# Reading an antibody interface on a RelE/ParE toxin, swap by swap

The target is a RelE/ParE family toxin from a type II toxin-antitoxin system of Devosia, possibly a single domain of the full protein.

Target sequence: MPLEINRSPKAERDAFSIWDYIAPHNPTAAEKMLRRIDKAIQMLAERPGNGRSYEEFGTGVRIFPVDNYMVFYRHSDTILTVIRILHAARDMTPDLFTD

The binder is an antibody Fv, starting from these heavy and light chains: VH: DVQLQESGPSLVKPSQTLSLTCSVTGDGVTKVELSWIRKFPGNRLEYMGYVNKDGITDYNPSLKSRISITRDTSKNQYYLDLNSVTTEDTATYYCANGSLFYWGQGTLVTVSA VL: DIVLTQSPATLSVTPGNSVSLSCRASQSVESPLHWYQQKSHESPRLLIKFIDFLVSGIPSRFSGSGSGTDFTLSINSVETEDFGMYFCQQRDTYHVTFGGGTKLEIK

Computed backbone of the complex, before any changes:
């Protein structure tokens, strides 16, 4: 049974930013990128262990790559929480995953 | 957490300019792509156009030069101006983000003498 | 512009029965098609994005399918809360269009 998907406020803003970054030159590519990210999140809700453990940025944090983006998430027995969706070239620091 | 809310007059006279504001709120939300959509009596939806994060606009050709979408990024507000309105512009007007996944509540504008 | 033709225009159904709503595009669409529900005096609510992706919080009795020019929204065992308007939507480069809608009503 797939986990219930919750998205943090920061992950929601990340999705806005991904649209806004890609769409000015190619709205179709923006939709396709968001689709690939969302399908990966749905797969992670079924198989939450598929991402790599990344405890450096928080207890239970896992990452899963989607093209040039990284999905950061955590899970319980019932809920998948998407923490952030960040471009893979971005400098990753622990403060990106607070609040 | 991200919220969009339309505001403006509910009644506009023919030949005048319909002017609406969309206020976007949410912690850390700035300079989004913002779209305007309207729903006519009879339930037809029409996409009107957008302004993207860089300030570039694109408009539905059917609205030609009557439409202007502008913004004030310091207030996180987005504006719709529709010039030379007729009774056929009576509709509920919505703002939504660029992907159309997030919509405001809508505001009914009646164009009537 | 791509024209989206939804059929039927009105669909009368007894709660508990299953229905399918059709959306046909005048030509193949570049981006995946989306489905919205709109009840009286509400804004459109996204149900299905990207043809077949069920939005979080939407009941699992809703599903989407299709490709090319032919797309379907299915509702298994319609409930009274499901009555209202349903719209499909596509994006062709910078031009967004909506279907004319299907009204789902109680039989």

The site is mostly helical, running from P9 to Q42, with I5 and R7 contributed by a strand. Binder residues carry the prefix H: for the heavy chain or L: for the light chain, numbered sequentially along each chain, and unprefixed residues belong to the target. Every structure and effect described here is computed, not measured.

Each design applies one or more swaps to the running best, which at first is the starting antibody.

## Design 1: H:S99->R

Q: Is the H:S99->R variant predicted to be a stronger or weaker binder than the running best?

A: Far weaker, by prediction. The serine, in CDR-H3, rests against W19. With arginine there, the complex has no reliable modelled arrangement, so new contacts cannot be read. A plausible cause is that a positive charge is poorly accommodated among hydrophobic residues such as W19 and L34. The serine stays.

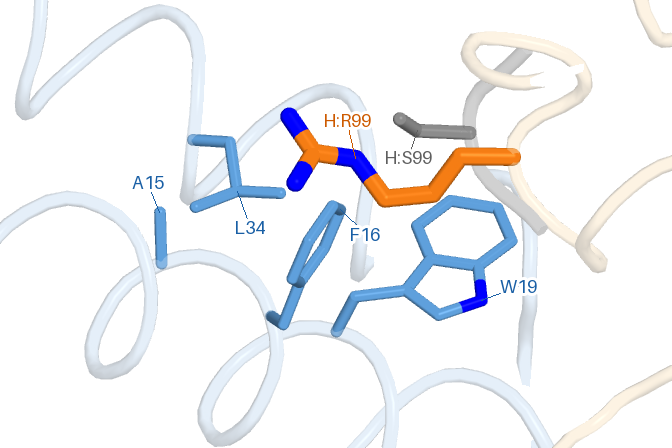
H:S99->R near A15, F16, W19 and L34, with the old side chain gray, the new one orange and target residues blue. Dashes in these pictures mark polar contacts in a single prediction; the text follows the consensus of the predictions, so the two can differ.

## Design 2: H:K53->Q + L:F53->I

Q: Say we engineer H:K53->Q + L:F53->I into the binder. Is a gain, a loss or no real change in binding expected?

A: A predicted gain. In CDR-H2, glutamine lies against D20 much as lysine does. In CDR-L2, isoleucine keeps the phenylalanine's contacts with D38 and Q42 and adds K39, perhaps because a compact, branched side chain fits better along the helix. The gain comes despite L:F50 losing touch with D38 and L:S56 losing its hydrogen bond to the I5 backbone. This design alone cannot divide the credit. Both swaps enter the running best.

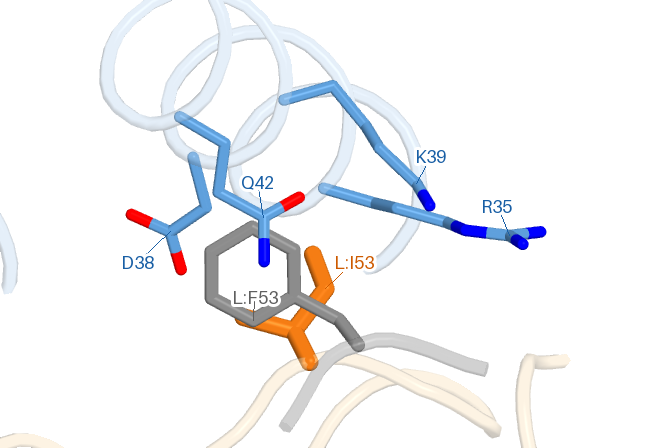
L:F53->I beside R35, D38, K39 and Q42.

## Design 3: H:G98->R + L:I51->N

Q: Would H:G98->R + L:I51->N make the binder better?

A: Probably not; the prediction looks far worse. Beforehand, the CDR-H3 glycine only grazes W19, and the CDR-L2 isoleucine only grazes R35. The variant cannot be placed on the target with confidence. Arginine may crowd the space that glycine leaves, or asparagine may unsettle its loop by replacing a hydrophobic residue. Either could be responsible, and neither is kept.

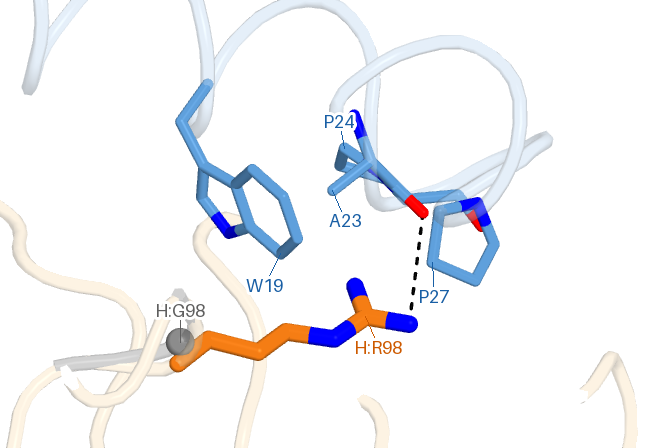
H:G98->R with W19, A23, P24 and P27.

## Design 4: L:F50->Y

Q: Does L:F50->Y reduce predicted binding to the target?

A: Yes, it is predicted to reduce it. This CDR-L2 ring lies across E31, L34 and R35, and tyrosine touches the same residues, while L:S31 loses its contact with E31. The contacts say little about why. The added hydroxyl may be awkward in a snug spot where it finds no hydrogen-bond partner. Phenylalanine stays.

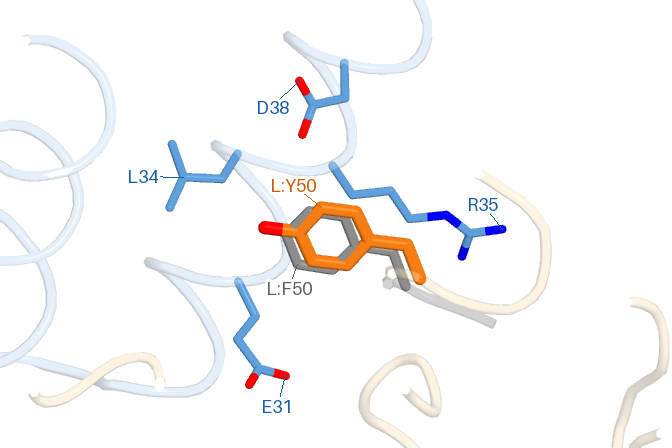
L:F50->Y against E31, L34, R35 and D38.

## Design 5: H:N97->T + L:P32->R

Q: Does H:N97->T + L:P32->R rate as positive, negative or null for predicted affinity?

A: Strongly negative, most likely. The CDR-H3 asparagine leans on F16 and the CDR-L1 proline on R35, and after the swaps no dependable binding geometry emerges. An arginine next to R35 could bring charge repulsion, and removing proline could loosen the loop. The threonine may also contribute, since the swaps come together. Both are dropped.

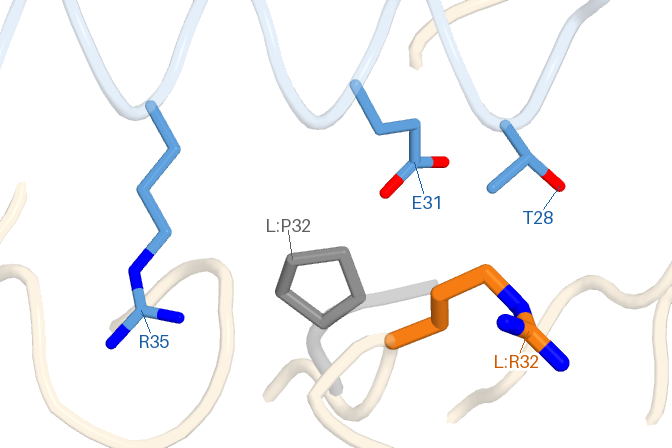
L:P32->R near T28, E31 and R35, with the variant overlaid on the earlier design's pose.

## Design 6: H:D54->V

Q: Is the H:D54->V variant expected to bind more strongly or more weakly than the running best?

A: More weakly, as modelled. The CDR-H2 aspartate just brushes P24, and valine makes no consistent target contact. H:Q53 gains a hydrogen bond to D20 and a contact with P24, while H:D27 loses its backbone hydrogen bond to R13. These mixed shifts do not clearly explain the decline, though valine may suit an exposed loop less well. Aspartate stays.

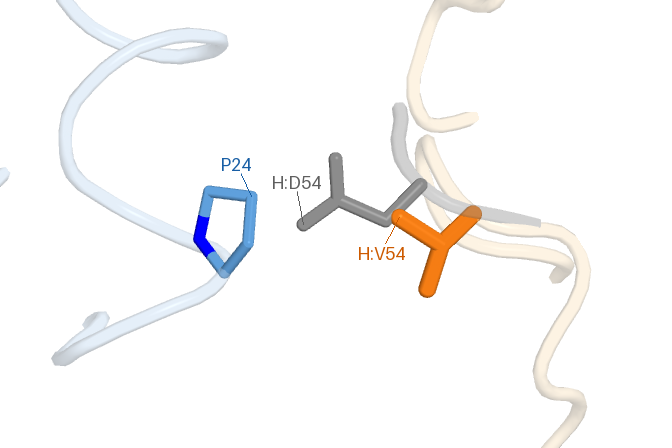
H:D54->V near P24.

## Design 7: H:V32->R

Q: Suppose we build in H:V32->R. Gain, loss or no real change in predicted binding?

A: A gain is predicted. Valine in CDR-H1 touches only F16. Arginine keeps that contact and reaches farther, hydrogen-bonding to S17 and lying against D20, with which it forms a salt bridge. Its chemistry appears to match this patch: a hydrocarbon stem for the aromatic ring and a charged tip for the polar residues beyond. That seems to outweigh losing the H:D27 backbone bond to R13 and the L:S31 contact with E31. The swap joins the running best.

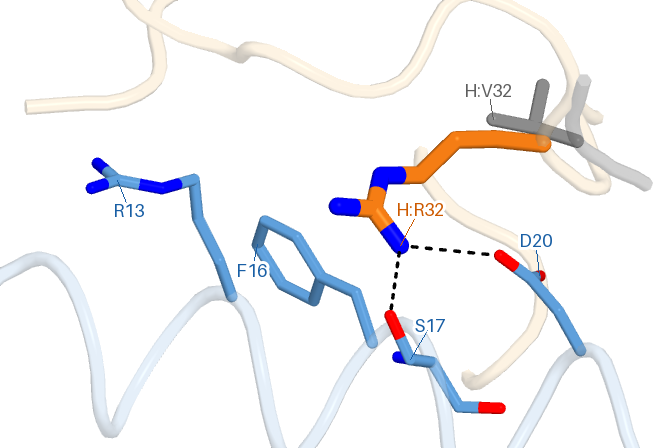
H:V32->R with R13, F16, S17 and D20.

## Design 8: H:E33->V + L:S31->D

Q: Would H:E33->V + L:S31->D improve the binder?

A: Probably not; it looks much worse in the prediction. Valine in CDR-H1 touches W19 and D20 and retains the backbone hydrogen bond to D20, but loses the glutamate's hydrogen bond to W19. In CDR-L1, aspartate gives up the serine's hydrogen bond to T28 and merely skims K32. A new backbone bond from L:T93 to T28 does not rescue the design. Lost side-chain hydrogen bonds are a possible cause, as is a new negative charge near E31, but neither swap can be singled out. Both are discarded.

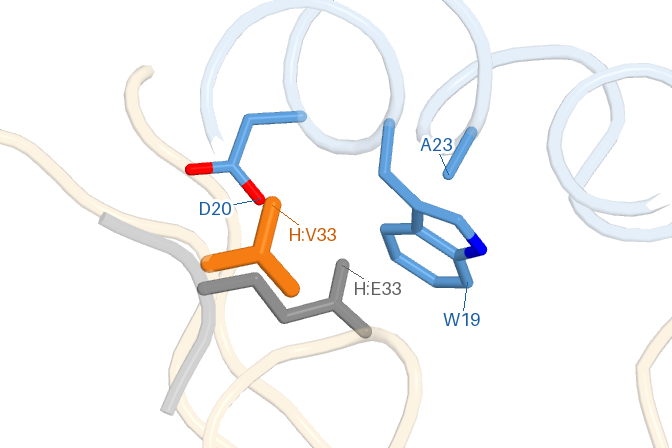
H:E33->V beside W19, D20 and A23.

## Design 9: H:Q53->K

Q: Does H:Q53->K reduce the binding predicted for this antibody?

A: No, predicted binding increases. The swap restores the original CDR-H2 lysine, which stays against D20 but lacks the glutamine's hydrogen bond to the D20 backbone. The contacts alone do not explain the gain; a positive charge near the aspartate may help even without a salt bridge. The result also suggests that L:F53->I drove the improvement in design 2, although H:R32 has arrived since. Lysine is carried forward.

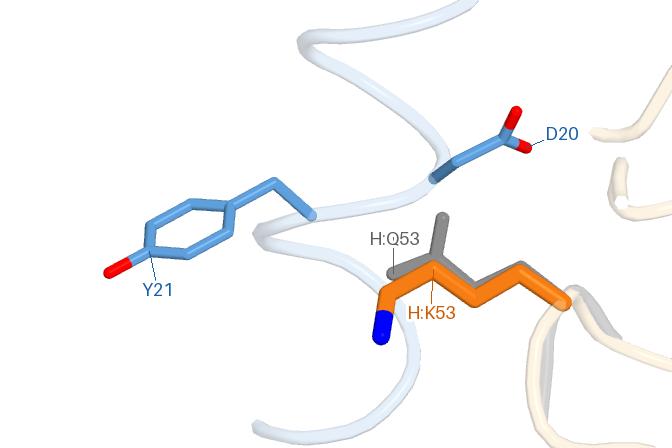
H:Q53->K near D20 and Y21.

## Design 10: L:F50->D

Q: How would you rate L:F50->D for expected affinity: positive, negative or null?

A: Very negative, most likely. In the running best, this phenylalanine spans E31, L34, R35 and D38. The aspartate variant yields no trustworthy modelled complex. The swap removes a broad nonpolar surface and would put a negative charge near E31 and D38, which probably outweighs any attraction to R35. Phenylalanine is retained.

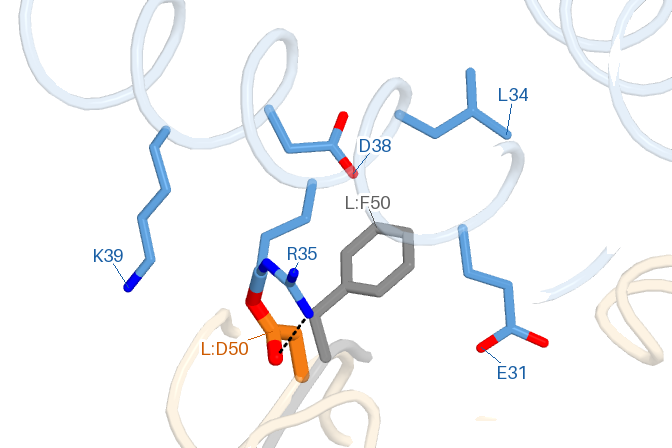
L:F50->D among E31, L34, R35, D38 and K39.

## Design 11: H:G98->N

Q: Should the H:G98->N variant be a stronger or weaker binder than the running best?

A: Weaker, according to the prediction. Asparagine makes fuller contact with W19 than glycine does, but its surroundings shift. H:V2 leaves R13 and F16, H:R32 leaves F16, and H:E33 comes close to the like-charged D20. New contacts from H:V29 to F16 and H:K53 to P24 apparently fail to compensate. A side chain here seems to disturb the heavy chain's seating, which would also fit design 3. Glycine stays.

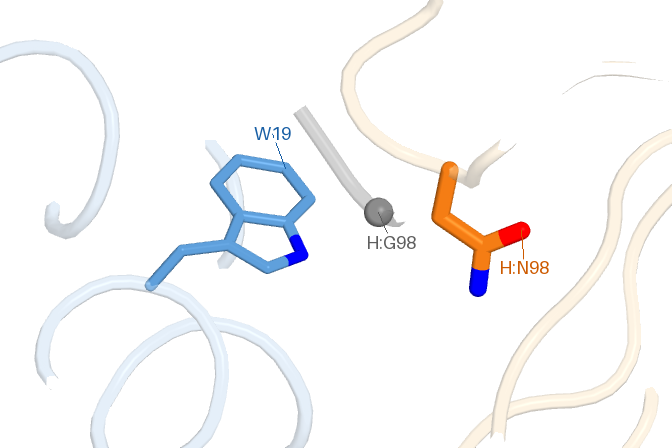
H:G98->N next to W19.

## Design 12: H:Y102->T

Q: Say we introduce H:Y102->T. Do we expect a gain, a loss or no real change in binding?

A: No real change is predicted. Tyrosine and threonine both touch F16 from this CDR-H3 position. The large ring appears dispensable, perhaps because other heavy-chain residues also surround F16. The running best keeps its tyrosine.

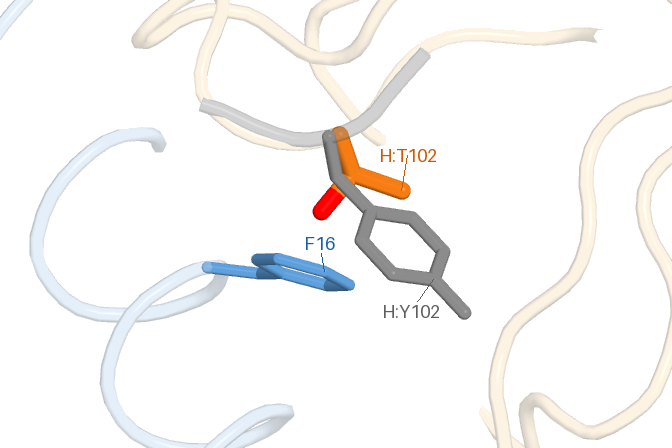
H:Y102->T next to F16.

## Design 13: L:S31->K + L:F50->W

Q: Would L:S31->K + L:F50->W make for a better binder?

A: Probably not; it is predicted to be far worse. Lysine abandons the serine's hydrogen bond to T28 and its contact with E31, and lies against the like-charged R35. Tryptophan still touches L34, R35 and D38 and now hydrogen-bonds to E31. Nearby, L:P32 loses R35, L:I53 loses D38, and the salt bridge from L:D52 to K39 breaks. Repulsion, a bulkier ring or both may be displacing the light-chain loops. Neither swap is kept.

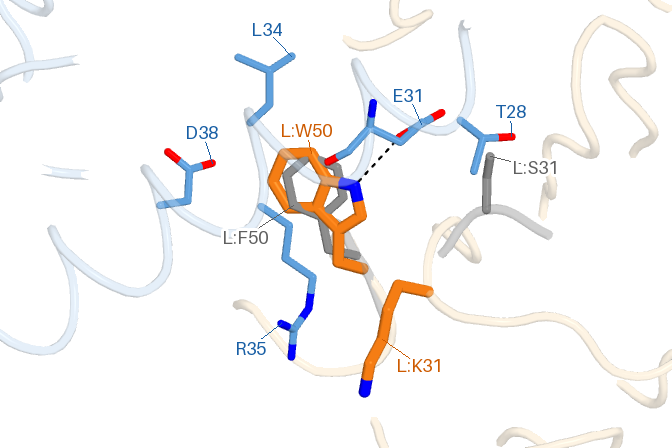
L:F50->W and L:S31->K with T28, E31, L34, R35 and D38.

## Design 14: H:S99->L

Q: Does H:S99->L reduce modelled binding to the target?

A: No, predicted binding holds. Leucine keeps the serine's contact with W19 and extends to E31 and L34, while L:S31 gains a contact with T28 and a hydrogen bond to E31. In exchange, H:V2 loses R13, H:N97 loses F16, H:R32 no longer presses against D20, and H:E33 nears that same negative charge. The changes seem to cancel. Since leucine is tolerated, arginine's trouble in design 1 probably involves its charge or extra length. Serine remains.

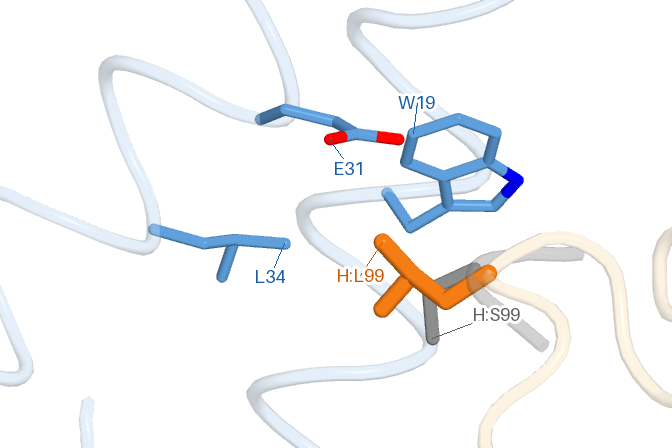
H:S99->L with W19, E31 and L34.

## Design 15: H:E33->T

Q: Is H:E33->T positive, negative or null for computed affinity?

A: Null, most likely. Threonine loses the glutamate's hydrogen bond and contact with W19, but keeps the backbone bond to D20 and adds a side-chain bond to it. L:F50 gains a backbone hydrogen bond with R35, and H:R32 loses its close packing with D20. One polar partner seems able to replace another, an option that the similarly shaped valine of design 8 lacks. The running best keeps glutamate.

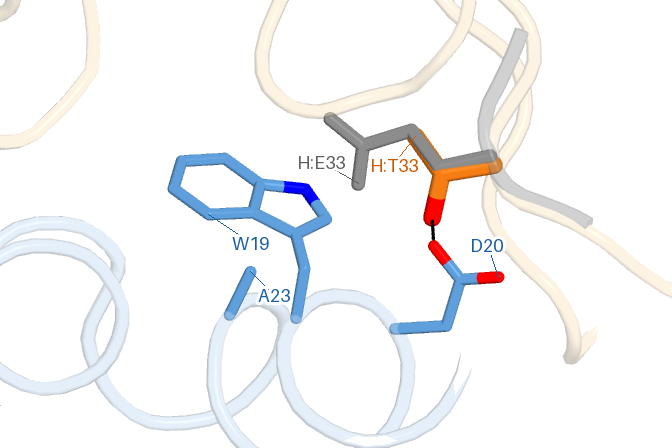
H:E33->T beside W19, D20 and A23.

## The final design and what the target wants

The overall best is design 9, which differs from the start by H:V32->R + L:F53->I. It is predicted to bind far better than the starting antibody, and its interface is modelled with confidence.

Final sequences: VH: DVQLQESGPSLVKPSQTLSLTCSVTGDGVTKRELSWIRKFPGNRLEYMGYVNKDGITDYNPSLKSRISITRDTSKNQYYLDLNSVTTEDTATYYCANGSLFYWGQGTLVTVSA VL: DIVLTQSPATLSVTPGNSVSLSCRASQSVESPLHWYQQKSHESPRLLIKFIDILVSGIPSRFSGSGSGTDFTLSINSVETEDFGMYFCQQRDTYHVTFGGGTKLEIK

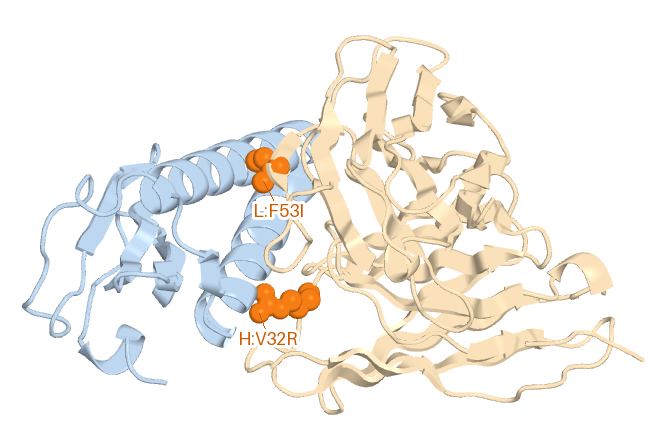
The whole final complex, with the target pale blue, the binder pale orange and side chains that differ from the start as orange spheres.

Around F16, S17, W19 and D20, the predictions favor arginine at H:32, which combines nonpolar contact with a hydrogen bond and a salt bridge, and lysine over glutamine at H:53. They favor keeping glycine at H:98 and aspartate at H:54. There is latitude at H:33 for glutamate or threonine, both able to hydrogen-bond, at H:99 for uncharged serine or leucine, and at H:102 for tyrosine or threonine.

Along the stretch from E31 to Q42, the predictions favor a plain phenylalanine ring at L:50 and, by inference, isoleucine at L:53. Salt bridges from L:R91 to E31, L:K49 to D38, and L:D52 to R35 and K39 complete this part of the modelled interface, though no swap tests them.

The predictions argue against arginine at H:99, added bulk at H:98, valine at H:54, and a hydroxyl or negative charge at L:50. Charged residues at L:31 or L:32, tryptophan at L:50 and valine at H:33 are also suspect, but appear only in paired swaps. Overall, the modelled target favors charges placed beside an opposite charge, and side chains that add contact without displacing their neighbors.